Engineer: The target is a helix-turn-helix transcriptional regulator from Azospirillum.

Target sequence: MSAGTDLMRVTNILCRERARQGRTQNEVARSMGRTQTTLSRYENGSMLPDVEALFQWAAALGGRVVVEFPKEDA

Starting antibody Fv: VH: QVQLQQSGPELEKPGASVKISCKASGYTSTIPIMNWVKQSHGKSLEWIGLIWPAINDISYNQKFRGKATLTVDKSSSTAYMDLLSLTSEDSAVYFCARLDMPTLSFDYWGSGTPVTVSS VL: DIELTQSPAIMSASPGEKVTMTCSASSSVHYIHWYQQKSGTSPKRWIYDTSKLASGVPGRFSGSGSGNSYSLTISSVEAEDDATYYCQQFFYDPATFGSGTKVEIK

In silico complex, binder last:
Amino acid sequence: MSAGTDLMRVTNILCRERARQGRTQNEVARSMGRTQTTLSRYENGSMLPDVEALFQWAAALGGRVVVEFPKEDA
Amino acid sequence: QVQLQQSGPELEKPGASVKISCKASGYTSTIPIMNWVKQSHGKSLEWIGLIWPAINDISYNQKFRGKATLTVDKSSSTAYMDLLSLTSEDSAVYFCARLDMPTLSFDYWGSGTPVTVSS
Amino acid sequence: DIELTQSPAIMSASPGEKVTMTCSASSSVHYIHWYQQKSGTSPKRWIYDTSKLASGVPGRFSGSGSGNSYSLTISSVEAEDDATYYCQQFFYDPATFGSGTKVEIK
């Protein structure tokens, strides 16, 4: 398991939530203070969001970023 | 149209290594997140791993660690897989496949590279 | 690893029959993708996100399911549907595929 696959999954969750809300990349990118092209690159994995962009992305969709710790047993 | 062009069939001896290429072309401006999949003689498909060029990250199926090495040449949009210390169990068709990030499915596949390991 | 068990391994059907194949996951997953592979060719994405048809896929194909249990249905099979169908998940590492269902059209 790598941090890259965790990032891949976070990106996928945000992509799917935007689609569920029926919002365009342009709408969400504007809410983040970013361009549609930048969000498109985040969504297809050609560009990595920095931490600020990641929080802005989640917030633009009405979400928040949380860190969970796994349970100790299996 | 996005196309994945793989190198041709390989015939190798036990103990040798082979390097398979997968060139991405079409309308993409950057090399995609490239996955590699093994198909043994009419059997199910096994995911080998992926390379994510934008963040220089590589993820392997634990089953293939030490067997496969993934690299990329960004300037030629070409991904490579090295198979090391070949045995007859490595005889298979090997596919490259692009990850569709929004779905985590493989939306474009290369033509496949047959690798035969003989005595 | 998530094990995907496909059933049946092989089936025969006559043109016009309805066929259904299943993909059972060893743990709950959110989405399953399906690939069609004809003899001697590369797999093609066929159904993604459980129920969405890839571009060019005929409307006689459908996908359904949730949790551990997923299916692919061909409402009225045609000769060109002769192929092996694989399910796939990548919600959990590593990506895994089912063993395939080979559909033979008589």

Analyst: Every structure and outcome here reflects how a predictive model sees the interface, and none is a laboratory measurement.

Engineer: Numbering sequentially along each chain, heavy (HC) and light (LC), the first design changes LC aspartate 49 to glutamate. The aspartate forms a salt bridge with target Arg16. What happens?

Analyst: Computed binding goes down, so the starting design remains the parent. Glutamate hardly meets target Arg16, and the HC Thr103 backbone loses its hydrogen bond to that arginine. The charge is unchanged, so the extra methylene probably puts the carboxylate out of position.

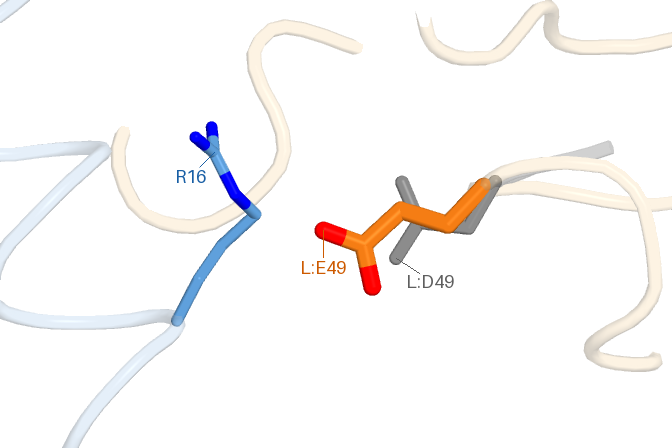
LC aspartate 49 to glutamate beside target Arg16, with the old side chain gray, the new one orange and the target blue. The close-ups each come from a single predicted structure, whose polar contacts are dashed; the discussion ignores those that don't recur across predictions.

Engineer: What about HC isoleucine 58 to threonine, in CDR-H2? The isoleucine has no consistent contact with the target.

Analyst: This design scores above the parent and replaces it. Threonine only grazes target Ser2, but neighboring HC Asp57 gains a hydrogen bond to the backbone of target Gly4. The benefit may be indirect, with a smaller, more polar residue letting its neighbor settle into place.

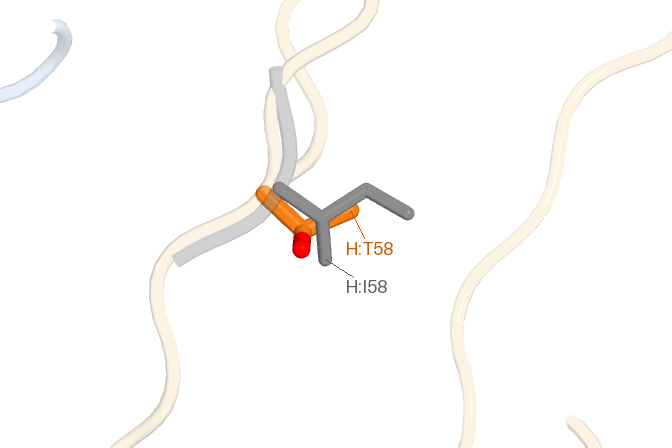
HC isoleucine 58 to threonine, with no target residue near enough to be drawn.

Engineer: Next is LC aspartate 93 to glutamate, in CDR-L3, where the aspartate makes a salt bridge with target Arg9.

Analyst: Computed binding goes down, and the aspartate stays. Glutamate gives up the salt bridge and merely brushes target Thr5 and Arg9. As at LC 49, the pairing seems to depend on side-chain length as well as charge.

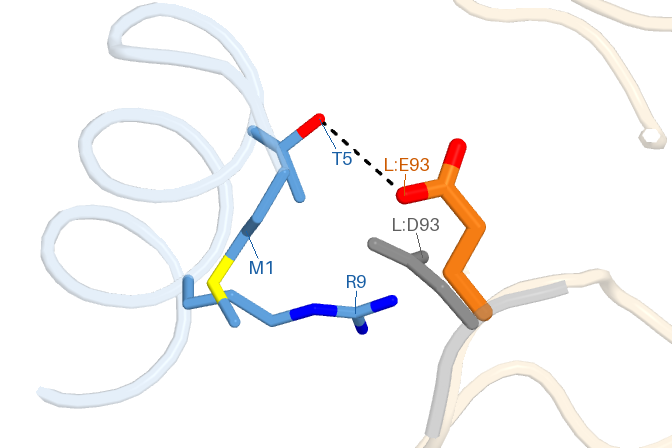
LC aspartate 93 to glutamate, with target Met1, Thr5 and Arg9.

Engineer: Suppose we combine HC threonine 30 to serine with LC tyrosine 31 to asparagine. The threonine rests against target Ser46, and the tyrosine against target Arg16.

Analyst: The pair scores below the parent and is dropped. Both smaller residues keep only faint contact with their partners. Lost packing is a plausible cause, though this design cannot divide the cost between the substitutions.

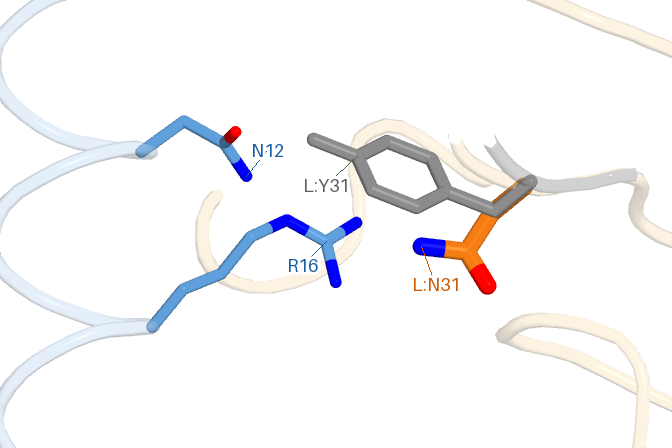
LC tyrosine 31 to asparagine, with target Asn12 and Arg16.

Engineer: And LC tyrosine 31 to glutamine alone, replacing that same ring against target Arg16?

Analyst: Computed binding goes down, so tyrosine is retained. Glutamine scarcely reaches the arginine. An aromatic ring offers a broad face for an arginine side chain to lie along, which a flexible amide probably cannot match.

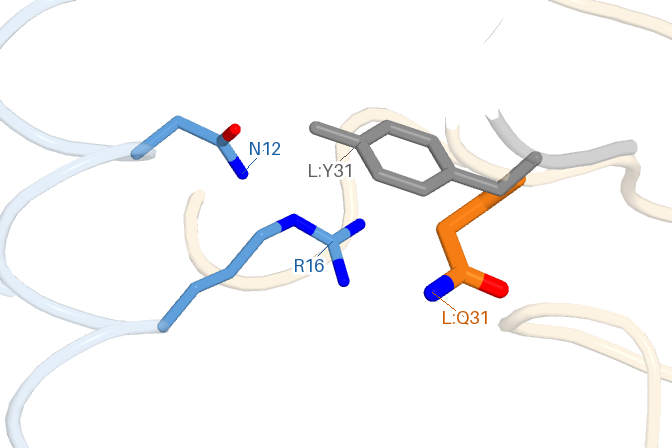
LC tyrosine 31 to glutamine, with target Asn12 and Arg16.

Engineer: In CDR-H3, how does HC proline 102 to asparagine fare? The proline sits against target Cys15, and its backbone hydrogen-bonds to target Asn12.

Analyst: It scores below the parent, which keeps its proline. The backbone bond survives, but the packing against target Cys15 disappears. Proline likely contributes a small nonpolar surface, and its ring may also restrain the loop in a useful shape.

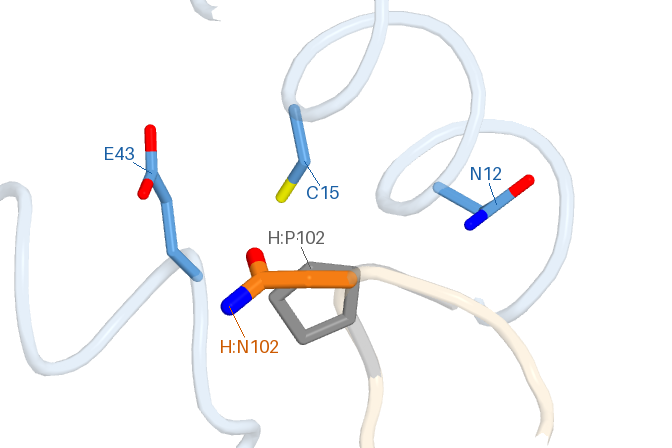
HC proline 102 to asparagine, with target Asn12, Cys15 and Glu43.

Engineer: Next door, take HC methionine 101 to isoleucine. Methionine contacts target Met8, Thr11, Glu43 and Asn44, with a backbone hydrogen bond to target Asn12.

Analyst: Computed binding goes up, and this becomes the parent. Isoleucine keeps the backbone bond and nestles against target Thr11 and Asn12, giving up the other contacts. A compact, branched side chain may fit this helix more snugly and lose less freedom on binding than methionine does.

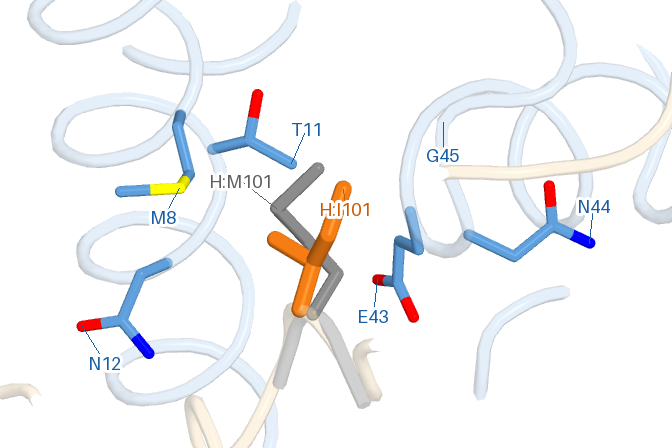
HC methionine 101 to isoleucine, with target Met8, Thr11, Asn12, Glu43, Asn44 and Gly45.

Engineer: Now pair LC tyrosine 31 to histidine with LC phenylalanine 91 to serine. In this parent, the tyrosine both lies against target Arg16 and hydrogen-bonds to it, while the phenylalanine's backbone bonds to target Arg9.

Analyst: Computed binding is about level, and neither substitution is adopted. Histidine keeps the hydrogen bond without the packing, and serine preserves the backbone bond. That suggests LC 91 works mainly through its backbone, although opposing effects could be cancelling.

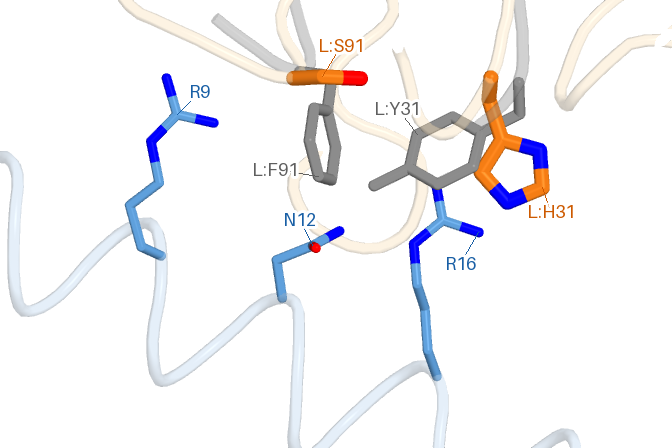
LC tyrosine 31 to histidine and LC phenylalanine 91 to serine, with target Arg9, Asn12 and Arg16.

Engineer: What does HC leucine 104 to tyrosine do? This CDR-H3 leucine touches target Met8 and Asn12.

Analyst: The design scores far below the parent, so leucine stays. Tyrosine retains both contacts and adds target Arg9. Meanwhile, target Met8 loses its contact with LC Phe90 and gains one with HC Leu50. The larger ring probably crowds the space where the two chains meet around that methionine.

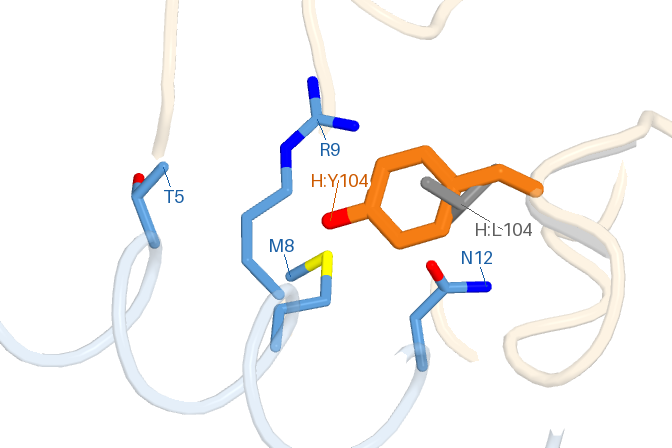
HC leucine 104 to tyrosine, with target Thr5, Met8, Arg9 and Asn12.

Engineer: How about HC isoleucine 101 to tyrosine? The isoleucine lies against target Thr11 and Asn12, and its backbone bonds to the latter.

Analyst: Computed binding goes down sharply, and isoleucine is kept. Tyrosine holds the backbone bond, hydrogen-bonds to target Thr11 and reaches target Met8, Glu43, Asn44 and Gly45. However, HC Trp52 trades target Leu7 and Gly45 for Leu48, and HC Pro102 loses target Cys15. The bulk seems to displace neighbors, a cost that even a new bond from LC Tyr31 to target Asn12 does not offset.

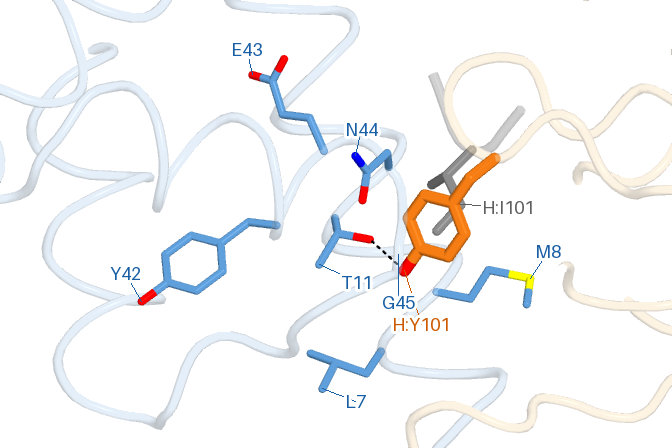
HC isoleucine 101 to tyrosine, with target residues including Met8, Thr11, Glu43, Asn44 and Gly45.

Engineer: Consider LC phenylalanine 90 to glutamate. The ring contacts target Met8, and the backbone hydrogen-bonds to target Arg9.

Analyst: That scores far below the parent and is discarded. Glutamate keeps the backbone bond and adds a salt bridge to target Arg9, but the packing against target Met8 is gone. The new charge pair apparently cannot repay the loss of nonpolar cover on the methionine.

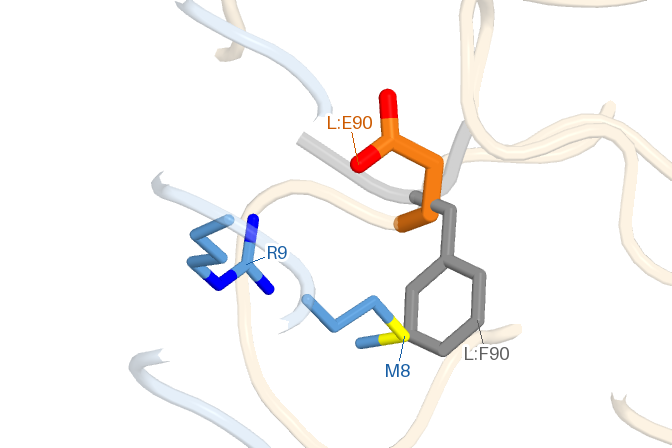
LC phenylalanine 90 to glutamate, with target Met8 and Arg9.

Engineer: Another design joins HC aspartate 57 to glutamate with HC leucine 104 to aspartate. HC Asp57 hydrogen-bonds to target Ser2 and the Gly4 backbone, while the leucine meets target Met8 and Asn12.

Analyst: Computed binding goes down steeply, leaving the parent in place. HC Glu57 rests against target Gly4 without either hydrogen bond, though HC Ser59 picks up one to target Ser2. HC Asp104 loses target Met8 and only skims Asn12, and HC Ile101 also loses its packing there. The missing bonds or a charge in a nonpolar spot could be responsible, but their effects cannot be separated.

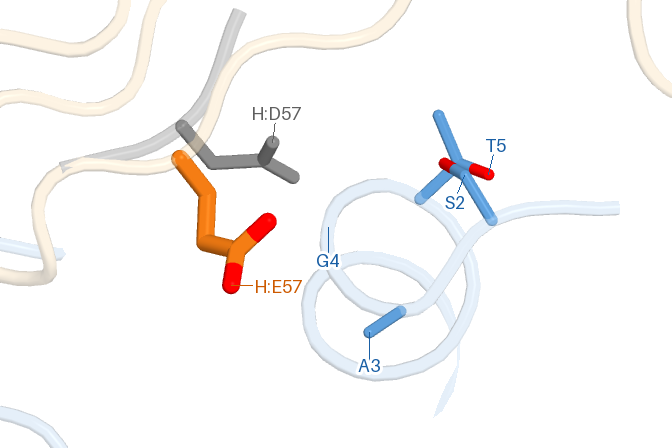
HC aspartate 57 to glutamate, with target Ser2, Ala3, Gly4 and Thr5.

Engineer: What of HC tryptophan 52 to phenylalanine together with LC phenylalanine 91 to glutamate? The tryptophan covers target Gly4, Leu7, Met8 and Gly45 and hydrogen-bonds to the Gly45 backbone. LC Phe91 has its backbone bond to target Arg9.

Analyst: The design scores above the parent, and both substitutions carry forward. HC Phe52 covers the same residues without the hydrogen bond, and LC Glu91 keeps the backbone bond. HC Ile55 gains packing against target Ala3, as does HC Asp57 against target Gly4. The smaller ring may let CDR-H2 sit closer, and glutamate may suit the nearby arginine's charge, though no salt bridge appears. Neither substitution can be credited alone.

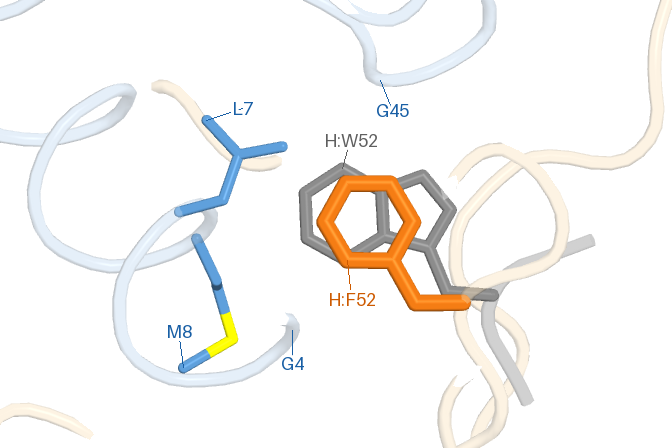
HC tryptophan 52 to phenylalanine, with target Gly4, Leu7, Met8 and Gly45.

Engineer: Then HC phenylalanine 52 to tyrosine, on that patch of target Gly4, Leu7, Met8 and Gly45?

Analyst: Computed binding is essentially unchanged, so phenylalanine remains. Tyrosine makes the same contacts, while HC Ile55 loses its packing against target Leu7. The ring probably does the work, with the hydroxyl offering no net advantage.

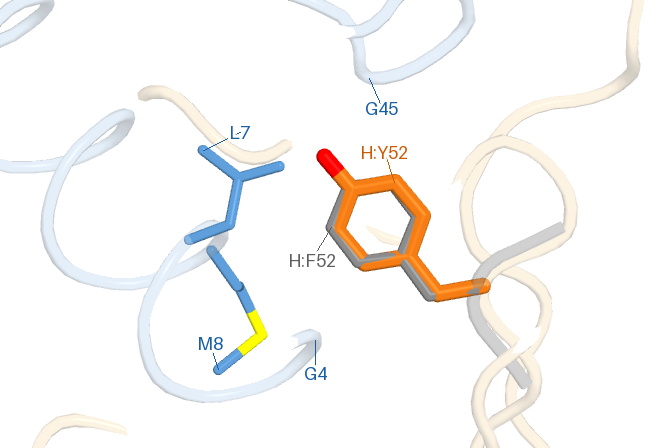
HC phenylalanine 52 to tyrosine, with target Gly4, Leu7, Met8 and Gly45.

Engineer: And LC tyrosine 31 to tryptophan, where the tyrosine leans on target Arg16?

Analyst: It scores about even with the parent, and tyrosine stays. Tryptophan lies against the same arginine, which suggests that tyrosine already supplies as much aromatic surface as this contact can use.

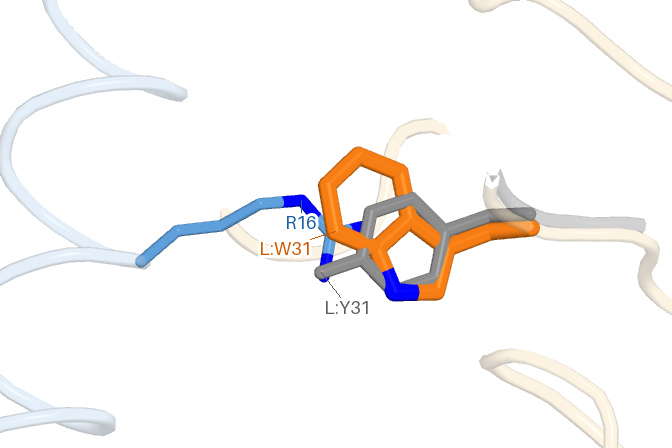
LC tyrosine 31 to tryptophan, with target Arg16.

Engineer: Which design is best overall?

Analyst: The one combining HC isoleucine 58 to threonine, HC methionine 101 to isoleucine, HC tryptophan 52 to phenylalanine and LC phenylalanine 91 to glutamate. Its computed binding is far above that of the starting design, and its interface is predicted with confidence.

Its sequence is: VH: QVQLQQSGPELEKPGASVKISCKASGYTSTIPIMNWVKQSHGKSLEWIGLIFPAINDTSYNQKFRGKATLTVDKSSSTAYMDLLSLTSEDSAVYFCARLDIPTLSFDYWGSGTPVTVSS VL: DIELTQSPAIMSASPGEKVTMTCSASSSVHYIHWYQQKSGTSPKRWIYDTSKLASGVPGRFSGSGSGNSYSLTISSVEAEDDATYYCQQFEYDPATFGSGTKVEIK

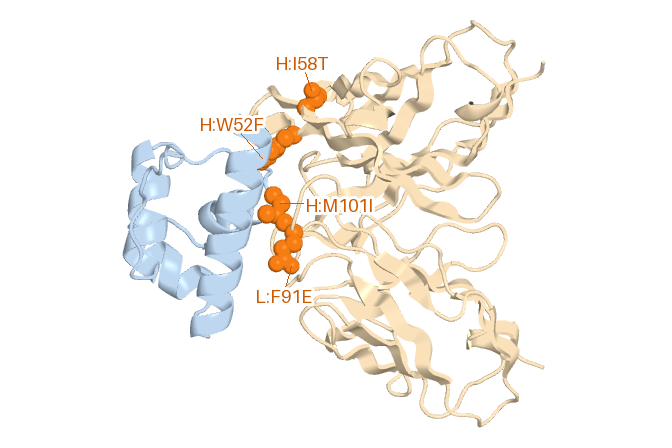
The whole final complex, with the target pale blue, the binder pale orange and side chains that differ from the start as orange spheres.

Engineer: So what does this target want from a binder?

Analyst: The predictions favor a closely fitted nonpolar surface around target Met8, supplied by HC Ile33, Phe52, Leu99 and Leu104 with LC Phe90. Phenylalanine and tyrosine serve about equally at HC 52. Further along the helix, they favor compact isoleucine at HC 101 and proline at HC 102, both bonding to target Asn12 through the backbone.

Around that core, they favor short acidic side chains: LC Asp49 for target Arg16, LC Asp93 for target Arg9 and, less certainly, HC Asp57 for the target's N-terminal end, with threonine beside it at HC 58. LC 31 does best with an aromatic ring near target Arg16, while LC 91 appears tolerant because its bond comes from the backbone.

The predictions argue against lengthening the light chain's salt-bridging aspartates, putting bulky tyrosine at HC 101 or 104, or trading the packing around target Met8 for a charge, even when the substitution brings new contacts.